A small binder for NusB, a transcription antitermination protein from Alphaproteobacteria, faces a problem of mixed chemistry. The site is a largely helical surface where leucines, alanines and aromatic rings lie among glutamines and acidic residues. Covering the greasy parts pushes water away from their polar neighbours too, and those neighbours still need hydrogen-bond partners.

Target sequence: MTGDARGTSGAETAMNRRSAARLAAVQALYQMQLGGATAEEAIAQFTGTSPRPPTADDDHPSRLPPPDPSLFGAIVRGVAQRRASLDGMIGGALTTDWTVDRLQILVRLILEAGVFELTERPDVPPRVAINEYVNLAHAFFDGAEPGLINGVLDAIAKAYRGDEMARARG

Starting binder, a 66-residue minibinder with two helices: QRRITREELREAWVEWLEDMEELFEYYKEELEDADSEDEYEEVRREYAEDVSTADQRFLEAYMKFQ

Backbone model:
């Protein structure tokens, strides 16, 4: 297997588009919290700023795949619609002295998106979804936050997808 | 496609947070001062464009770090 000499594959591009969609969804959810936009306004803004394919004329052409719009919209809309239920599940996985309201806002949003995906997107293996949101947390935080996010998502995945967690252990 | 360091990603992250706070405070005042529906919609459009630019900048940094 000589992966170091290969370019980006179609499957790898699709995974990158989903990773980009998860970050973009957290950014949109943050803007909804800060500025009061609805989920549909945030999705329309995302659609209206169409990703531009890289061109030879760009000084710094982007080679990044555009975020997957289906996953982006699903997360933003799903979190907005189910926030109370998602927060309840997160709160149940936290210690007795913690509430969702005490979490740093971006920690809370990453957890809400992760729990939504774990509970409403059964097509994604649960350990893959957990790893994606923990990786996102590692990009932003150096402290205890990635460990907390991992622990909460793992507990919820075991509660809702326990059979898959037992089989998908890597 | 140049990868970036974790330190460079952290700098982009701090910059994004600062941009979000600054854009919110600036455009909150502009929306309050708008005198017409046309002006209100133009301010909203400008806000959306500035947010999209900041979001894209950080998204690009994140994907280069991956």
């Amino acid at each position: 297997m000589t992966g170091d000499a290969r370019g980006t594959s179609g499957a790898e591009t699709a995974m990158n588009r989903r990773s980009a969609a998860r970050l973009a969804a957290v950014q949109a959810l943050y803007q909804m919290q800060l500025g009061g936009a609805t989920a549909e306004e945030a999705i329309a803004q995302f659609t209206g700023t169409s990703p531009r394919p890289p061109t030879a004329d760009d000084d710094h052409p982007s080679r990044l795949p555009p975020p997957d719009p289906s996953l982006f919209g699903a997360i933003v809309r799903g979190v907005a619609q189910r926030r109370a239920s998602l927060d309840g599940m997160i709160g149940g996985a936290l210690t007795t002295d913690w509430t969702v309201d005490r979490l740093q806002i971006l920690v809370r949003l990453i957890l809400e998106a992760g729990v939504f995906e774990l509970t409403e997107r059964p097509d994604v293996p649960p350990r893959v979804a957990i790893n994606e949101y923990v990786n996102l947390a590692h990009a932003f935080f150096d402290g205890a936050e990635p460990g907390l996010i991992n622990g909460v998502l793992d507990a919820i995945a075991k509660a809702y997808r326990g059979d898959e967690m037992a089989r998908a252990r890597g | 496609q140049r990868r970036i360091t974790r330190e460079e990603l952290r700098e982009a992250w701090v910059e994004w947070l600062e941009d979000m706070e600054e854009l919110f405070e600036y455009y909150k005042e502009e929306l309050e001062d708008a005198d017409s529906e046309d002006e209100y919609e133009e301010v909203r459009r400008e806000y959306a464009e500035d947010v999209s630019t900041a979001d894209q900048r950080f998204l690009e940094a994140y994907m280069k770090f991956q």

Every structure and binding effect described here is predicted by computer, and none is measured. Each variant carries one mutation in the binder and is compared with the parent sequence, meaning the best design up to that point.

## F58H

There is reason to expect that F58H makes binding to the target stronger. In the binder's second helix, F58 rests against target L23 and F140. Histidine keeps the F140 contact and trades L23 for a hydrogen bond to target Q27. Binder W13 and W16 also pack more widely, although R6 loses its bond to the target backbone. A ring that can both pack and hydrogen-bond plausibly suits this border between greasy and polar surface. F58H joins the parent sequence.

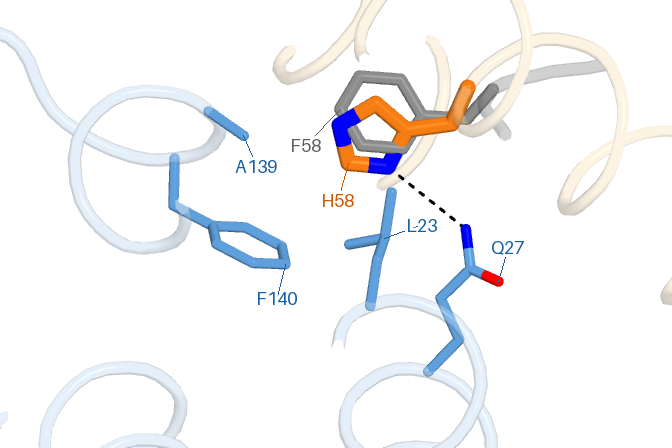
F58H near target L23, Q27, A139 and F140, with the old side chain in gray, the new one in orange and target residues in blue. The close-ups each come from a single predicted structure, whose polar contacts are dashed; the text follows the consensus of the predictions, so the two can differ.

## W16Y

In the first helix, W16Y weakens predicted binding. The tryptophan spans target Q27, Y30, L106 and F140, whereas tyrosine reaches only Q27, and binder W13 loses touch with target A139. The smaller ring probably cannot cover the same surface, so W16 stays.

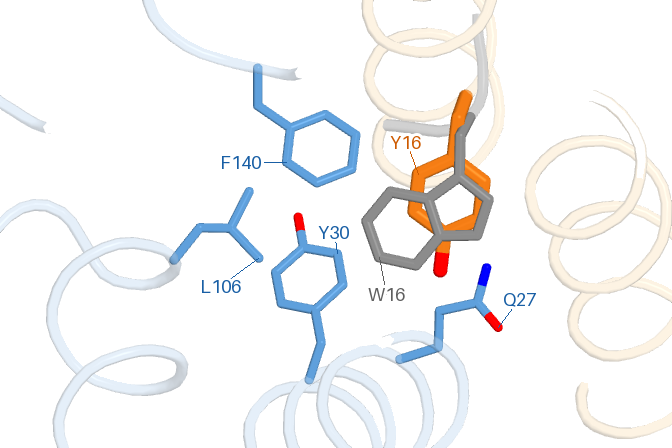
W16Y beside target Q27, Y30, L106 and F140.

## L59N

With L59N, modelled binding comes out weaker than for the parent sequence. This second-helix leucine lies against target A20, L23 and P67, all nonpolar. Asparagine retains only L23, and binder W16 loses target L106 and F140. An amide is likely a poor match for a patch whose side chains offer it no hydrogen bonds. L59 is retained.

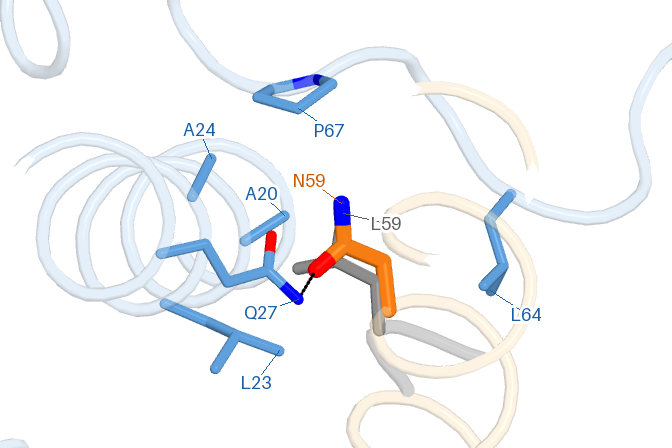
L59N among target A20, L23, A24, Q27, L64 and P67.

## Q66L

There is reason to expect that Q66L makes binding neither stronger nor weaker. At the binder's C-terminus, neither glutamine nor leucine holds a steady contact with the target. Extra hydrophobicity seems to have nothing to work on here, and the parent sequence keeps Q66.

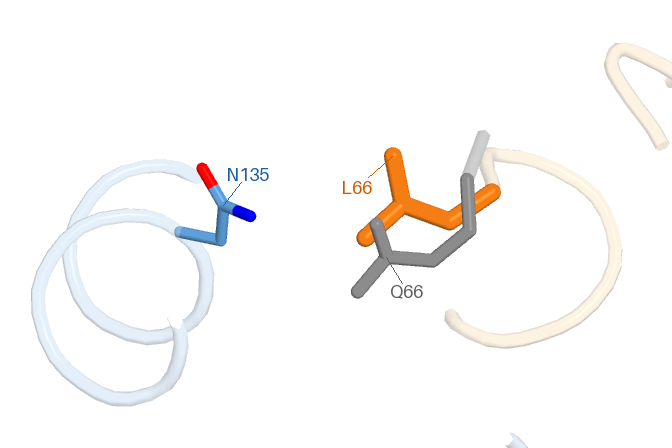
Q66L and target N135.

## Q56R

Q56R, in the second helix, leaves predicted binding about as it is. The glutamine has no lasting contact with the target, and neither does the arginine. The added positive charge apparently finds no partner, and the mutation is not carried forward.

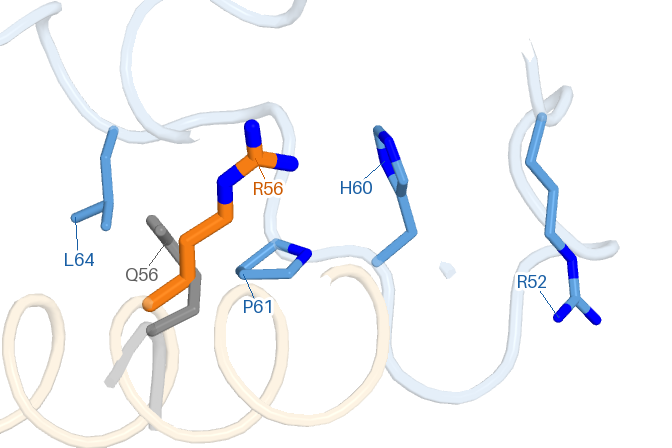
Q56R near target R52, H60, P61 and L64.

## W16F

With W16F, computed binding comes out far weaker than for the parent sequence. The tryptophan's contacts with target Q27, Y30, L106 and F140 cannot be compared with new ones, because the variant has no reliably modelled placement on the target. Phenylalanine lacks both the breadth of tryptophan and the hydrogen-bond donor that tryptophan and tyrosine carry, and either might matter. W16 remains.

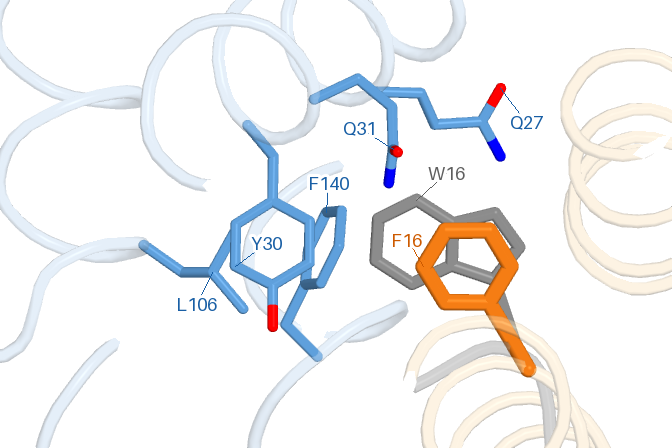
W16F with target Q27, Y30, Q31, L106 and F140.

## D55N

There is reason to expect that D55N makes binding stronger. Both aspartate and asparagine at this second-helix position lie against target Q27 and hydrogen-bond to it through their own backbone. Elsewhere, binder W16 loses target L106, so the contacts do not explain the gain. One possibility is that a neutral amide of nearly the same shape costs less to strip of water than a carboxylate. The parent sequence now carries F58H and D55N.

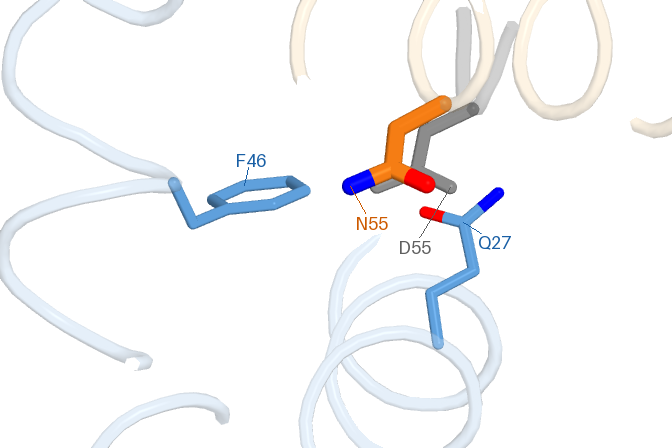
D55N next to target Q27 and F46.

## Q1I

At the binder's N-terminus, Q1I weakens predicted binding. Glutamine makes no stable contact, while isoleucine leans on target R63. Meanwhile binder R10 loses a hydrogen bond to the backbone of target F140. The new contact at a flexible end may be worth less than the lost bond, a reminder that touching more of the target need not help. Q1 stays.

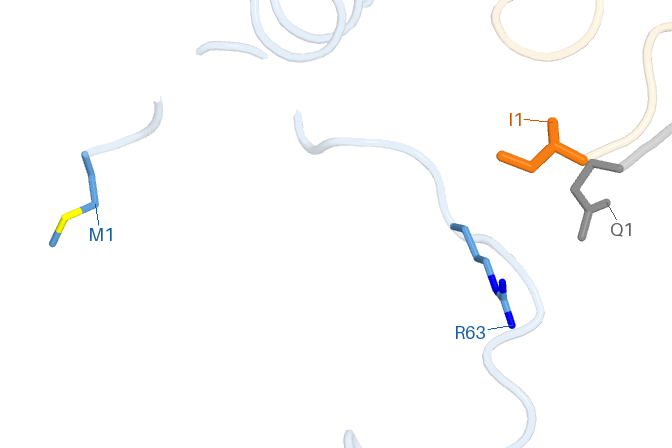
Q1I near target M1 and R63.

## L59F

With L59F, predicted binding comes out much weaker than for the parent sequence. Leucine nestles against target A20, L23 and P67, but with phenylalanine the complex cannot be modelled with confidence. Taken with L59N, this suggests that the position needs both nonpolar character and the right shape, and that a rigid ring may be too bulky. The leucine is kept.

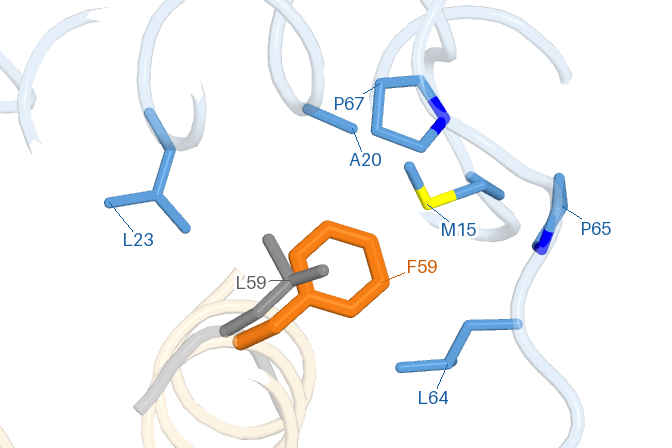
L59F among target M15, A20, L23, L64, P65 and P67.

## W16Q

There is reason to expect that W16Q makes binding far weaker. In the current parent sequence, the tryptophan lies on target Q27 and Y30, and with glutamine no dependable bound arrangement emerges. Glutamine can donate hydrogen bonds, so that ability alone is not enough. The broad, flat indole seems to be what tyrosine, phenylalanine and glutamine all fail to replace, and W16 is retained.

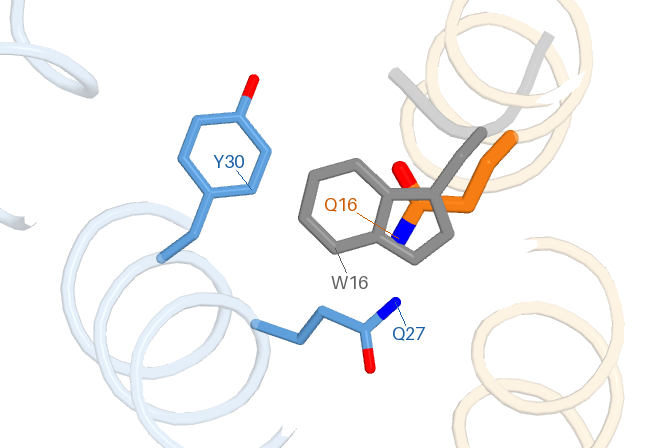
W16Q beside target Q27 and Y30.

## M20F

M20F, in the first helix, greatly weakens modelled binding. Methionine packs against target Y30 and Q31. Phenylalanine keeps both and adds L34, while binder Y62 gains target S19. However, hydrogen bonds disappear from binder R10 to the target F140 backbone and from binder S52 to target T49. The stiff ring may shift the binder where flexible methionine adapts. M20 stays.

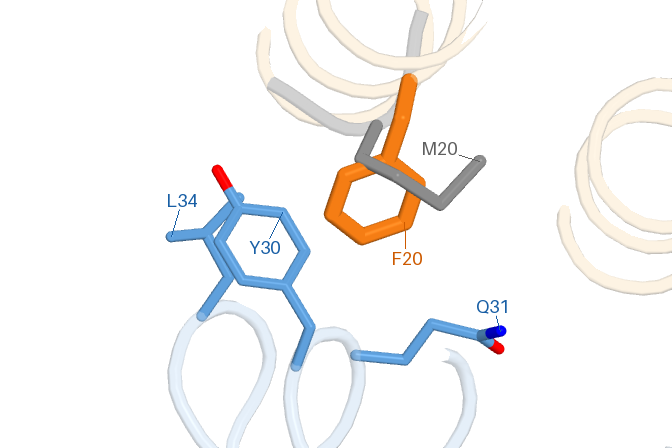
M20F against target Y30, Q31 and L34.

## E21F

With E21F, computed binding comes out far weaker than for the parent sequence. This first-helix glutamate only grazes target Y30 and L34, and phenylalanine finds no steady contact. Binder A48 gains target T49 and binder T53 bonds to the target R52 backbone, but the R10 and S52 hydrogen bonds are again lost. The local contacts hardly account for so large an effect, though an exposed ring may unsettle how the helices sit. E21 is kept.

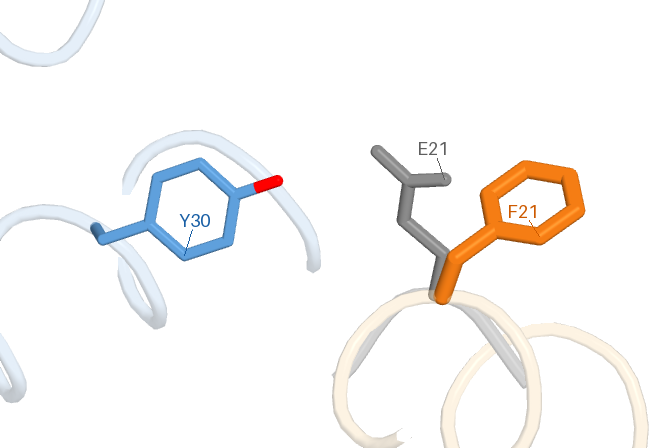
E21F and target Y30.

## F24M

There is reason to expect that F24M makes binding much weaker. Both side chains reach from the first helix to target L34 and G35. Binder W13 gains a hydrogen bond to the target F140 backbone as R10 loses one, so the contacts say little about the drop. Glycine leaves the target backbone exposed, and a flat ring may cover it better than a flexible chain. F24 remains.

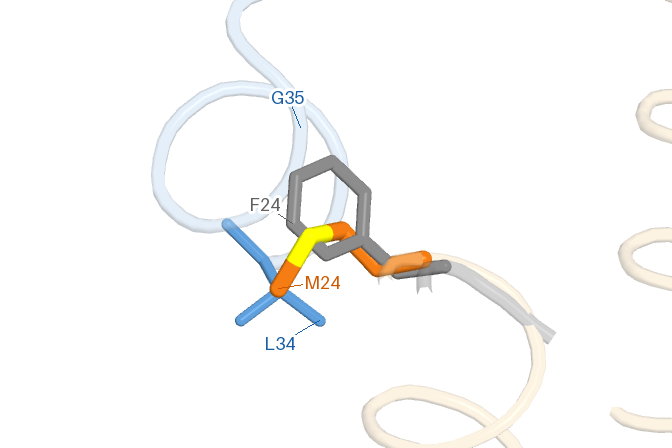
F24M against target L34 and G35.

## N55S

In the second helix, N55S sharply weakens predicted binding. Asparagine packs on target Q27 and bonds to it through the binder backbone, whereas the serine variant has no trustworthy position on the target. Serine is neutral too, so lack of charge cannot be the whole story. The bulk shared by aspartate and asparagine probably matters as well, and N55 stays.

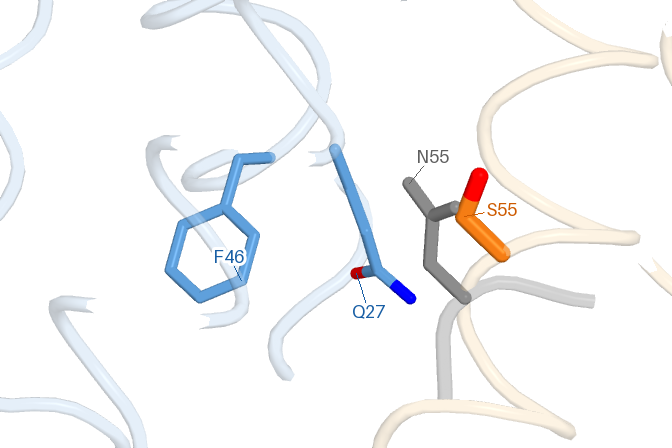
N55S next to target Q27 and F46.

## R6Y

With R6Y, modelled binding comes out far weaker than for the parent sequence. Near the start of the first helix, arginine hydrogen-bonds to both the backbone and the side chain of target H138. Tyrosine merely rests against that histidine, and binder R10 loses its bond to the target F140 backbone. This edge of the site seems to call for a long hydrogen-bond donor, so R6 is retained.

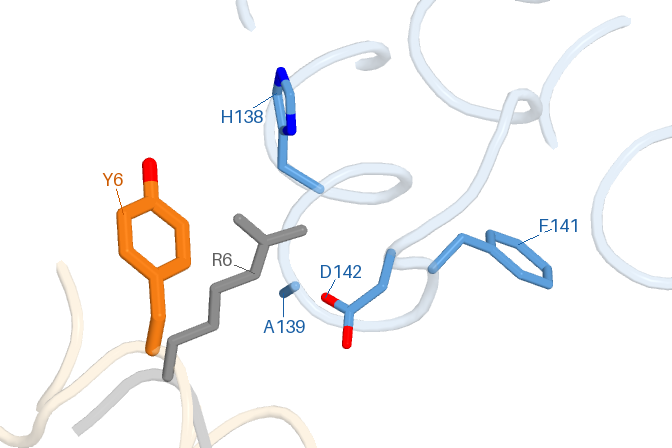
R6Y near target H138, A139, F141 and D142.

## Y62W

There is reason to expect that Y62W makes binding far stronger. Late in the second helix, tyrosine lies on target L23, L136 and A139. Tryptophan keeps these, extends to N135 and hydrogen-bonds to S19. Binder Q66 also bonds to target S19, while binder F24 and Y47 reach target G36. The larger ring appears to fill this patch better and satisfy a polar group at its rim, perhaps seating the whole binder more snugly. Y62W enters the parent sequence.

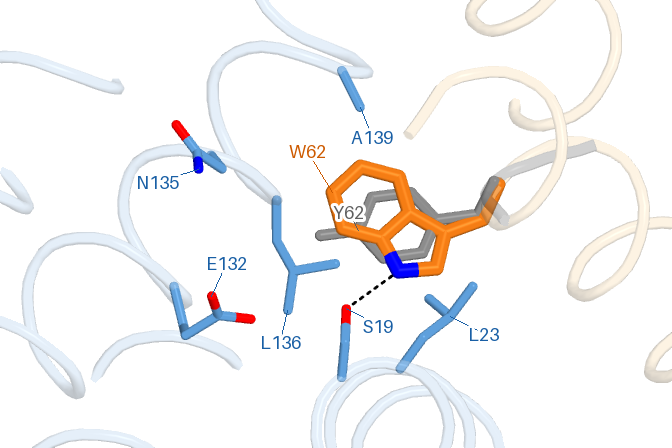
Y62W among target S19, L23, E132, N135, L136 and A139.

## W13M

W13M, in the first helix, greatly weakens computed binding. Tryptophan bridges target L23, L106, A139 and F140, while methionine holds only A139 and F140. Binder W16 picks up target L106 and F140, but binder R6, L17 and F24 lose contacts with the target's H138 backbone, Y30 and G36, respectively. A slender chain probably cannot fill this hydrophobic patch, and W13 stays.

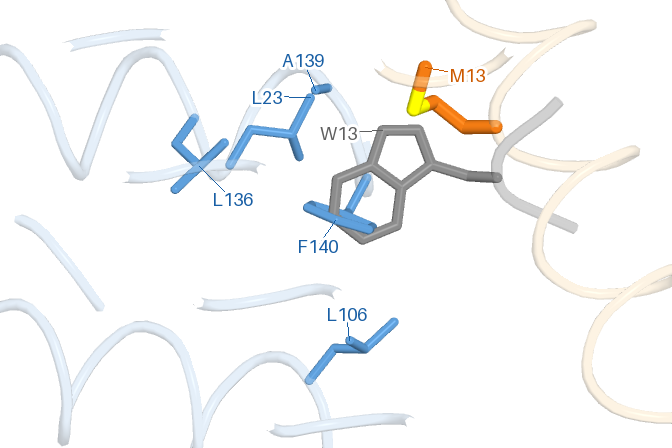
W13M among target L23, L106, L136, A139 and F140.

## What the target wants

The best design combines F58H, D55N and Y62W. It is predicted to bind far more strongly than the starting binder, and its interface is modelled with confidence.

Final sequence: QRRITREELREAWVEWLEDMEELFEYYKEELEDADSEDEYEEVRREYAEDVSTANQRHLEAWMKFQ

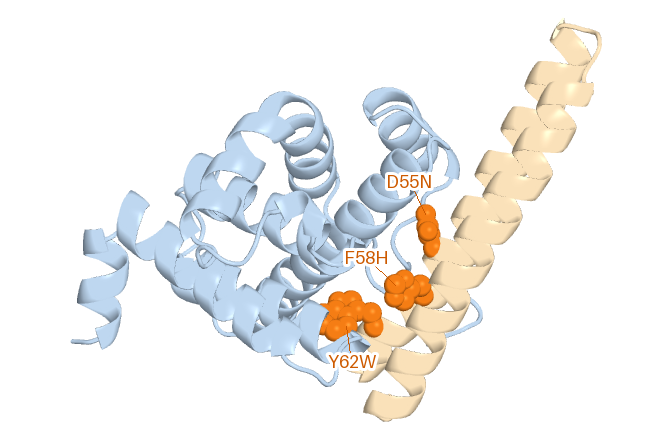
The final complex, with the target in pale blue, the binder in pale orange and the side chains that differ from the start as orange spheres.

The predictions favor broad aromatic side chains over the target's hydrophobic surface. Binder W13 covers target L23, L106, A139 and F140, W16 lies on Q27 and Y30, and W62 spans L23, N135, L136 and A139 while bonding to S19. Shape counts alongside size: the binder does best with leucine at 59 against target A20 and L23, methionine at 20 against Y30 and Q31, and phenylalanine at 24 over L34 to G36.

Around target Q27, the models favor polar residues that also pack, namely binder H58 and N55. At the edges, they support keeping R6 for target H138 and E21, which hydrogen-bonds to target Y30 in the final complex. Binder R10 and R44 form salt bridges with target D142 and E41, and binder S52 bonds to target T49, although these positions are untested.

The predictions argue against shrinking binder W13, W16 or N55, replacing the ring at 24 with methionine, or making position 59 polar. They also disfavor phenylalanine at 20, 21 or 59, tyrosine at 6 and isoleucine at 1, while the mutations tried at 56 and 66 make little difference. Added bulk is favored where it fits the surface and preserves the surrounding hydrogen bonds.